Scientist: What is the target, and where does the binder sit?

Colleague: It is a PTS EIIA type-2 domain-containing protein. The binder, a nanobody, lies across several helices and neighboring loops. All structures and binding outcomes here are computed predictions, not laboratory measurements.

Scientist: The target sequence is: MLGTWLSDATITLQESVETWQQALEICGKPLLDAGVITPEYITAIVQQHQKLGPYYVLAPGLAMPHARPEEGAKGLGLSLLKLQRGVSFGADEFDPVDIIIMLAAPDKHSHIEMISALAELFSSDVDMEKLHQAKNLEDIKKIIDRF

The starting nanobody is: QVQLQESGGGLVQAGGSLRLSCAASGRISRFFGIGWYRQAPGKEREFVATITPGGITDYADSVKGRFTISRDNAKNTVYLQMNSLKPEDTAVYYCAAGIILRYGSPSDVERVYAYWGQGTQVTVSS

Modelled complex:
Amino acid sequence: MLGTWLSDATITLQESVETWQQALEICGKPLLDAGVITPEYITAIVQQHQKLGPYYVLAPGLAMPHARPEEGAKGLGLSLLKLQRGVSFGADEFDPVDIIIMLAAPDKHSHIEMISALAELFSSDVDMEKLHQAKNLEDIKKIIDRF
Amino acid sequence: QVQLQESGGGLVQAGGSLRLSCAASGRISRFFGIGWYRQAPGKEREFVATITPGGITDYADSVKGRFTISRDNAKNTVYLQMNSLKPEDTAVYYCAAGIILRYGSPSDVERVYAYWGQGTQVTVSS
């Protein structure tokens, strides 16, 4: 169930941001506040993006920022940022991105259920379209509760 | 819900070719990584090849240069072209779909598969 990791505390809606770095900071803050990640986790994602490009942009409008567990993941968690106006991640035809879901896992075994639930969401055209159109927290929670 | 159906298996002489297909009932064109795995009798399932939504491919050393994975997003299908087949390629071939996490280099990936096909038998006779 995605609701295990995505709740009022880990879902953020915002009108816009100026840069993809700001999107990562805003999206990461609930996980940082909860002790799920350290500041180094966000730094690792930014550095890898600068080095290799936006490796975590999966599809048009959708990013799933992540780093290696040893780069600052203390626990298992998700944080979702929905932007009303998407921001460029330098991802060409996948830009702009309006759905950012940061993933943290302390190892490569404990996250299998969580990532599998994300895969079910991402494979649903109807639910993903609704997520792109979401205007408030209730819209997002209704979608998340299906998974 | 994604459902995967393999086809194209069969009996072939060593040195021959087969093309496997993996058709999906959901949309695989968006953000799924697709992989081919195989399992010979009495052995563990082993990695064969993967392809990302963006078309980045990776292969097991044992098949590199002989097998080619490709995708046709319009047909919602992934293919495995198998050339220069050997008796040791005999196995049940499975397609799998999920999320591929990349950590920078092409070889530094983690593959989490939520969906698996039922498998198709490939038998290579000497």
């Amino acid at each position: 169930m995605l609701g295990t990791w995505l709740s009022d505390a880990t879902i953020t809606l915002q009108e816009s941001v100026e840069t993809w770095q700001q999107a990562l900071e805003i999206c990461g803050k609930p996980l940082l506040d909860a002790g799920v990640i350290t500041p180094e986790y966000i730094t690792a994602i930014v550095q890898q993006h600068q080095k290799l490009g936006p490796y975590y942009v999966l599809a048009p409008g959708l990013a799933m920022p992540h780093a290696r567990p040893e780069e600052g993941a203390k626990g298992l968690g998700l944080s979702l940022l929905k932007l009303q106006r998407g921001v460029s991640f330098g991802a060409d035809e996948f830009d702009p991105v309006d759905i950012i879901i940061m993933l943290a896992a302390p190892d490569k075994h404990s996250h299998i259920e969580m990532i599998s639930a994300l895969a079910e969401l991402f494979s649903s055209d109807v639910d993903m379209e609704k997520l792109h159109q979401a205007k408030n927290l209730e819209d997002i929670k209704k979608i998340i509760d299906r998974f | 819900q994604v459902q995967l159906q393999e086809s194209g298996g069969g009996l072939v002489q060593a040195g021959g070719s087969l093309r496997l297909s993996c058709a999906a009932s959901g949309r695989i064109s968006r953000f799924f990584g697709i992989g081919w795995y195989r399992q010979a009798p009495g052995k563990e399932r082993e990695f064969v090849a993967t392809i990302t939504p963006g078309g980045i491919t990776d292969y097991a050393d044992s098949v590199k240069g002989r097998f080619t994975i490709s995708r046709d997003n319009a047909k919602n299908t992934v293919y495995l072209q198998m050339n220069s087949l050997k008796p040791e390629d005999t196995a049940v071939y499975y397609c799998a779909a999920g999320i591929i996490l990349r950590y920078g280099s092409p070889s530094d990936v983690e593959r989490v598969y939520a969906y698996w096909g039922q498998g198709t038998q490939v038998t290579v006779s000497s």

Numbering runs sequentially along each chain, with no antibody scheme, and each variant modifies the best binder so far, the template. With I99→Y + L101→H + E110→H in CDR3, is binding tightened or loosened?

Colleague: Greatly loosened, the prediction says. In the template, I99 lies against the target's hydrophobic I115, L118, A119 and F122, L101 meets target H66, and E110 hydrogen-bonds to target H111. The variant cannot be placed reliably, so no new contacts explain the loss.

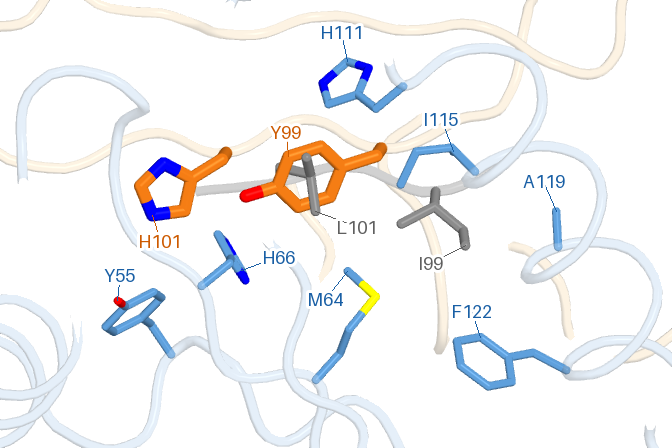
I99→Y and L101→H near target H66, I115 and F122, with old side chains gray, new ones orange and target residues blue. In every panel, a dashed line is a polar contact in that particular model; some don't hold up in repeat predictions, and the text doesn't count them.

Scientist: Would F31→R + S105→Y strengthen the binder's grip?

Colleague: Yes, predicted binding is much stronger, and this becomes the template. In CDR1, R31 keeps phenylalanine's contacts with target A59, L62 and F122, while reaching M128, hydrogen-bonding to the F122 backbone and forming a salt bridge with D125. In CDR3, serine only grazes target L52, whereas Y105 rests against target Q48, R68 and E71 and hydrogen-bonds to E71. Both new side chains combine a packing surface with a polar tip, which probably suits these sites, though their shares of the gain are unknown.

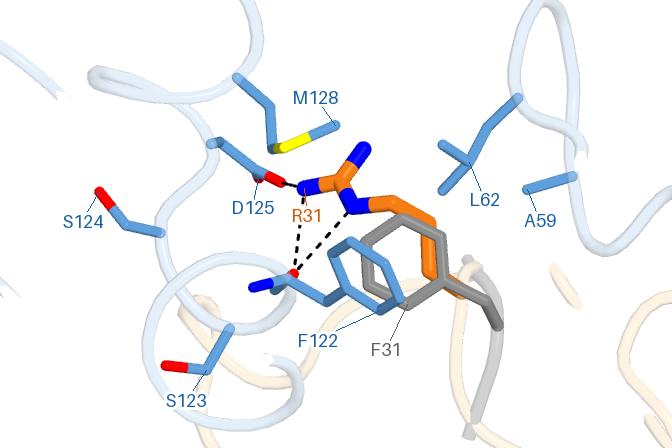
F31→R among target A59, L62, F122, D125 and M128.

Scientist: Given A114→H, would the binder hold on more firmly?

Colleague: No, about as firmly as before, as modelled. This CDR3 alanine just brushes target A119, and histidine sits against it more fully. That extra contact seems to add little, so the template keeps alanine.

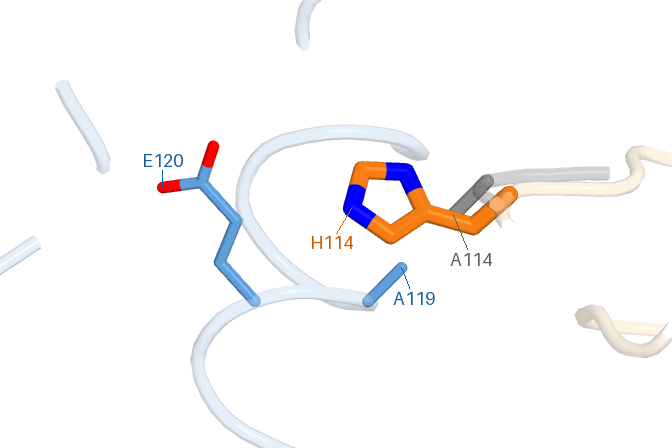
A114→H beside target A119 and E120.

Scientist: After I99→F + G104→S + Y105→D, does it bind more or less avidly?

Colleague: Less avidly, by prediction. F99 extends isoleucine's contacts to target L58 and M64, and S104 retains glycine's backbone hydrogen bond to target Q48. But D105 loses tyrosine's hold on target Q48, R68 and E71, and binder Y103 loses its backbone bond to target H66. A short, acidic side chain near E71 may cost more than the added packing returns.

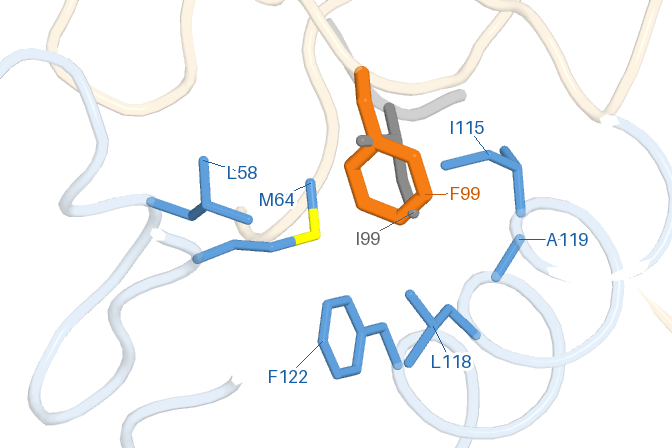
I99→F among target L58, M64, I115, L118 and F122.

Scientist: With F32→L in CDR1, is binding tightened or loosened?

Colleague: Tightened, in the model, and the template takes it. Leucine keeps contact with target A119 and S123 but gives up F122. Elsewhere, binder S29, I99 and Y115 gain contacts with target S123, M64 and E120, respectively, while binder P53 leaves target L58. Perhaps the smaller side chain lets its neighbors settle closer.

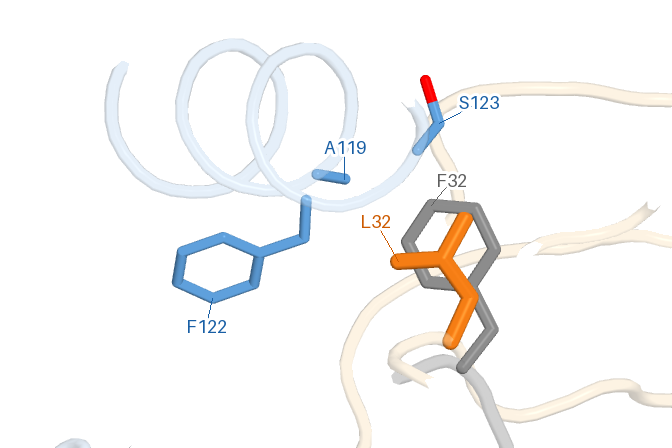
F32→L beside target A119, F122 and S123.

Scientist: Would I99→L + L101→I + D108→G strengthen the grip?

Colleague: No, it weakens the predicted grip. L99 touches the same residues as isoleucine, and I101 adds target M64 and I115 to H66. Glycine, however, removes D108's salt bridges to target R68 and K108. Binder Y103 and G104 also lose backbone bonds to the target, while Y105 and P106 gain them. The missing charge pairing is a plausible cause.

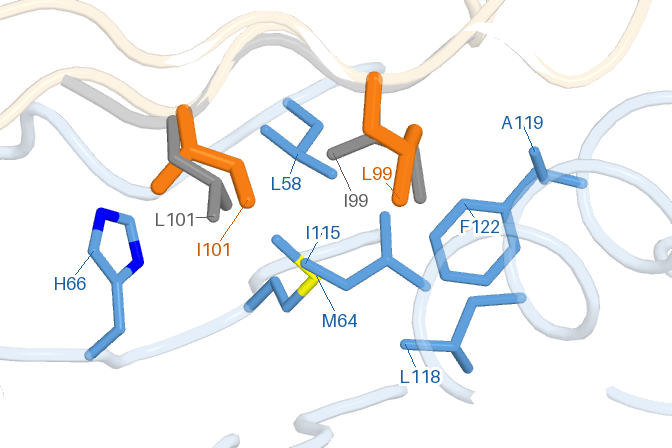
I99→L and L101→I near target M64, H66, I115 and F122.

Scientist: If it carried P106→R + E110→Y + Y115→H, would it hold more firmly?

Colleague: No, the computed hold is less firm. P106 leans on target L52, whereas arginine finds no stable partner. Y110 only skims target P69, K108 and H111, without glutamate's hydrogen bond to H111. H115 still hydrogen-bonds to target S123 but loses tyrosine's packing there and against E120. Any of these losses could contribute.

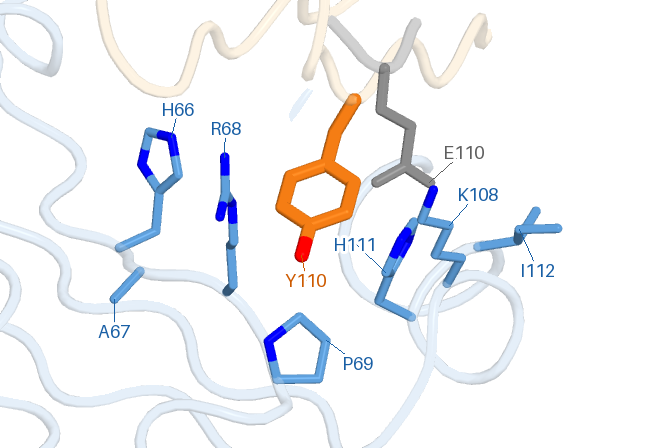
E110→Y near target P69, K108 and H111.

Scientist: After R31→F + R102→N, is binding more or less avid?

Colleague: Less avid, the model suggests. Phenylalanine still touches target A59, F122 and M128, but cannot supply arginine's salt bridge to D125 or its hydrogen bond to the F122 backbone. N102 gains a backbone bond to target H66 as binder Y103 loses its own. This suggests that the polar tip of R31 matters, although that change is not isolated.

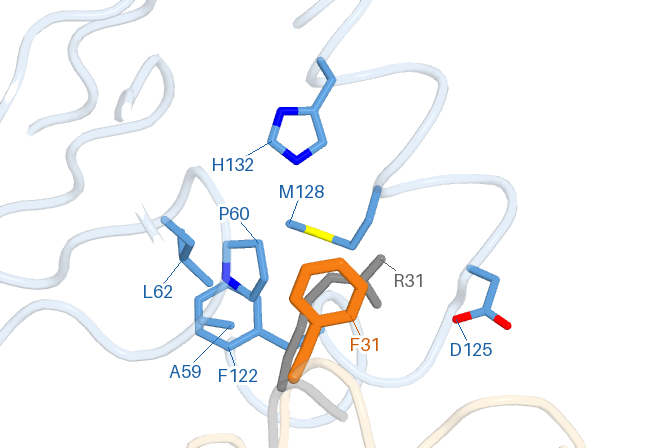
R31→F among target A59, F122, D125 and M128.

Scientist: With S29→N + P53→V + V112→W, one in each CDR, is binding tightened or loosened?

Colleague: Loosened, as predicted here. N29 loses serine's hydrogen bond to the target's F122 backbone and its contact with S123. V53 packs against target A59 and F94, where proline makes little contact. W112 meets the same target residues as valine, I112 and I115, so its bulk brings no new partner, and binder E110 stops packing against target H111.

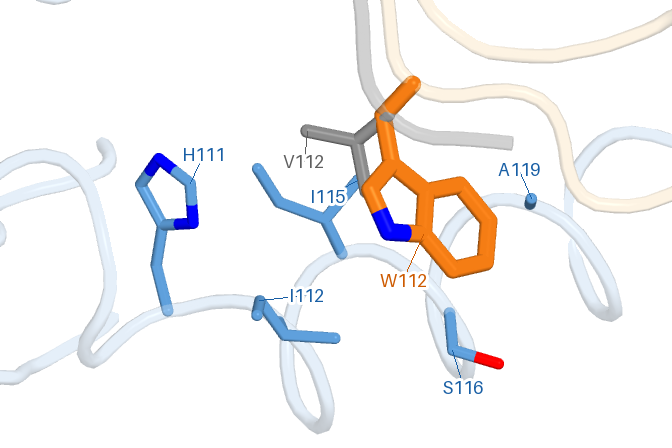
V112→W beside target H111, I112 and I115.

Scientist: Would G98→A + L101→N + D108→L strengthen the grip?

Colleague: No, predicted binding is far weaker. In the template, G98 sits just off target A119, L101 touches target H66, and D108 pairs with target R68 and K108. The variant has no dependable binding geometry, so crowding at 98, lost hydrophobicity at 101 and lost charge at 108 remain guesses.

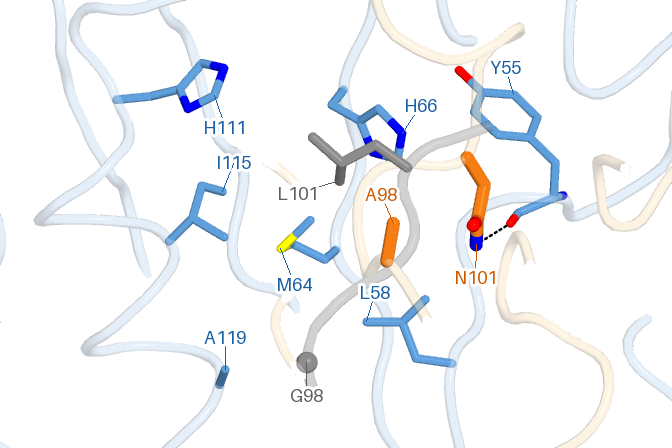
L101→N and G98→A near target M64, H66, I115 and A119.

Scientist: Given Y105→N + V112→L, would it hold on more firmly?

Colleague: No, less firmly in the prediction. N105 merely grazes target L52 and R68, giving up tyrosine's packing and its bond to target E71. L112 keeps target I115 and trades I112 for H111. Binder Y103 and G104 lose their backbone bonds to the target, so the tyrosine may help brace this stretch of CDR3.

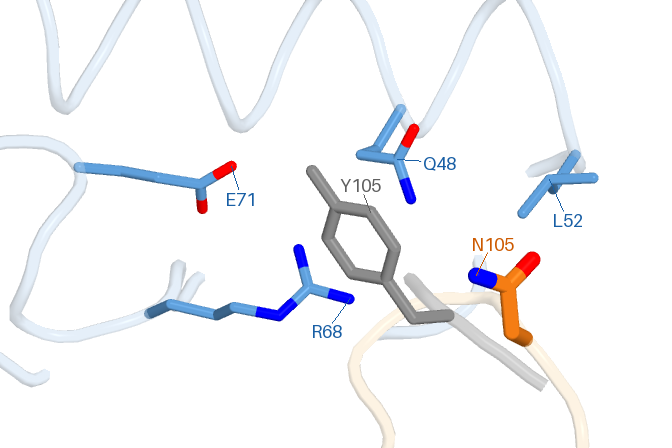
Y105→N near target Q48, L52, R68 and E71.

Scientist: After L101→W + Y103→F, does it bind more or less avidly?

Colleague: Less avidly, as computed. W101 keeps target H66 and also reaches the target's M64, L103 and I115. Binder F103 stays against target H66, A67 and R68, but loses K108 and the backbone bond to H66. Since that bond involves backbone, its loss may reflect a shifted loop, caused by either the bulky tryptophan or the missing hydroxyl.

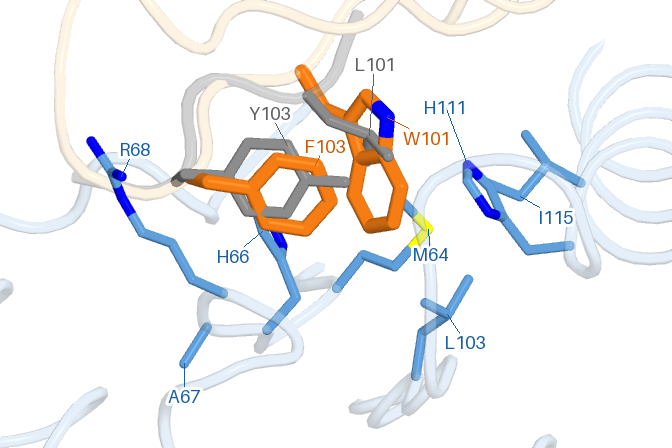
Y103→F and L101→W among target M64, H66, R68, L103 and I115.

Scientist: With S29→T + Y113→K + A114→H, is binding tightened or loosened?

Colleague: Tightened, by prediction, and all three enter the template. T29 loses serine's contacts with target F122 and S123, and K113 has no steady partner where tyrosine brushes target S116. H114 now hydrogen-bonds to target S116 and E120 and packs against both, along with A119. That looks useful, but A114→H alone makes no clear difference in the earlier template, so any benefit may depend on L32 or the accompanying changes.

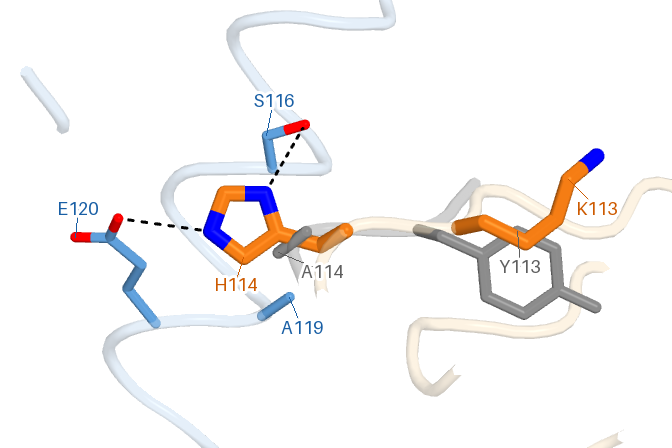
A114→H and Y113→K near target S116, A119 and E120.

Scientist: Would R27→N + R31→K + H114→N strengthen the grip?

Colleague: No, the modelled grip weakens. N27 loses arginine's salt bridge to target D125. K31 keeps its own bridge and touches target S123, but leaves A59, F122 and M128, so charge alone seems not to replace arginine. N114 keeps the hydrogen bond to target S116 but not the one to E120, and binder Y115 lets go of target S123.

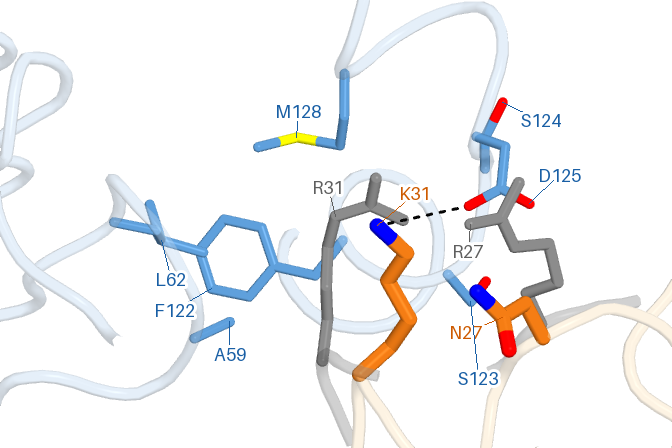
R31→K and R27→N near target F122, S123, D125 and M128.

Scientist: If it carried R27→K + G54→W + Y105→Q, would it hold more firmly?

Colleague: No, it is expected to hold less firmly. In CDR2, glycine hardly reaches target F94, while W54 lies against target A91 and F94 and bonds to the V57 backbone. But K27 touches target D125 without a salt bridge, Q105 keeps none of tyrosine's contacts, and binder Y103 and G104 again lose their backbone bonds. These losses apparently outweigh the gain.

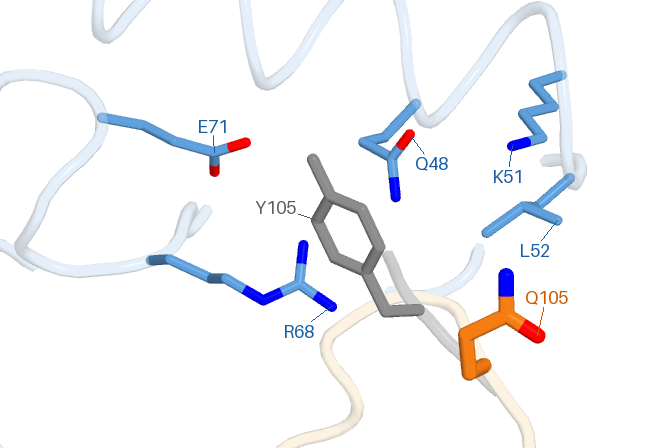
Y105→Q near target Q48, L52, R68 and E71.

Scientist: Which design comes out best overall?

Colleague: The one carrying S29→T + F31→R + F32→L + S105→Y + Y113→K + A114→H. It is predicted to bind far better than the starting nanobody, with a confidently modelled interface.

Its sequence is: QVQLQESGGGLVQAGGSLRLSCAASGRITRRLGIGWYRQAPGKEREFVATITPGGITDYADSVKGRFTISRDNAKNTVYLQMNSLKPEDTAVYYCAAGIILRYGYPSDVERVKHYWGQGTQVTVSS

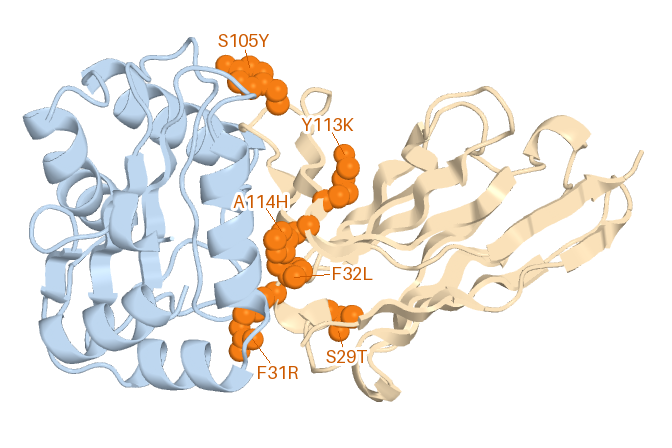
The final complex, with the target pale blue, the binder pale orange and side chains that differ from the start as orange spheres.

Scientist: So what does this target want from a binder?

Colleague: The predictions favor a hydrophobic center with polar anchors around it. At the center, the binder's aliphatic L32, I99, L101 and V112 cover the target helix from I112 to F122 and nearby H66. On one side, arginines at binder positions 27 and 31 pair with target D125, with R31 also packing against F122. On the other, binder Y103 and Y105 lie against target R68 and hydrogen-bond to H66 and E71, while the binder's acidic D108 and E110 face target R68, K108 and H111. Binder H114, in the right surroundings, and Y115 add hydrogen bonds to target S116, E120 and S123.

Most changes come in groups, so individual preferences are inferences. Still, the predictions disfavor polar residues at binder position 101, smaller polar replacements for Y105, and removal of the charged anchors. They also argue against adding bulk at the cost of existing hydrogen bonds, especially the backbone bonds from CDR3 to target H66 and Q48.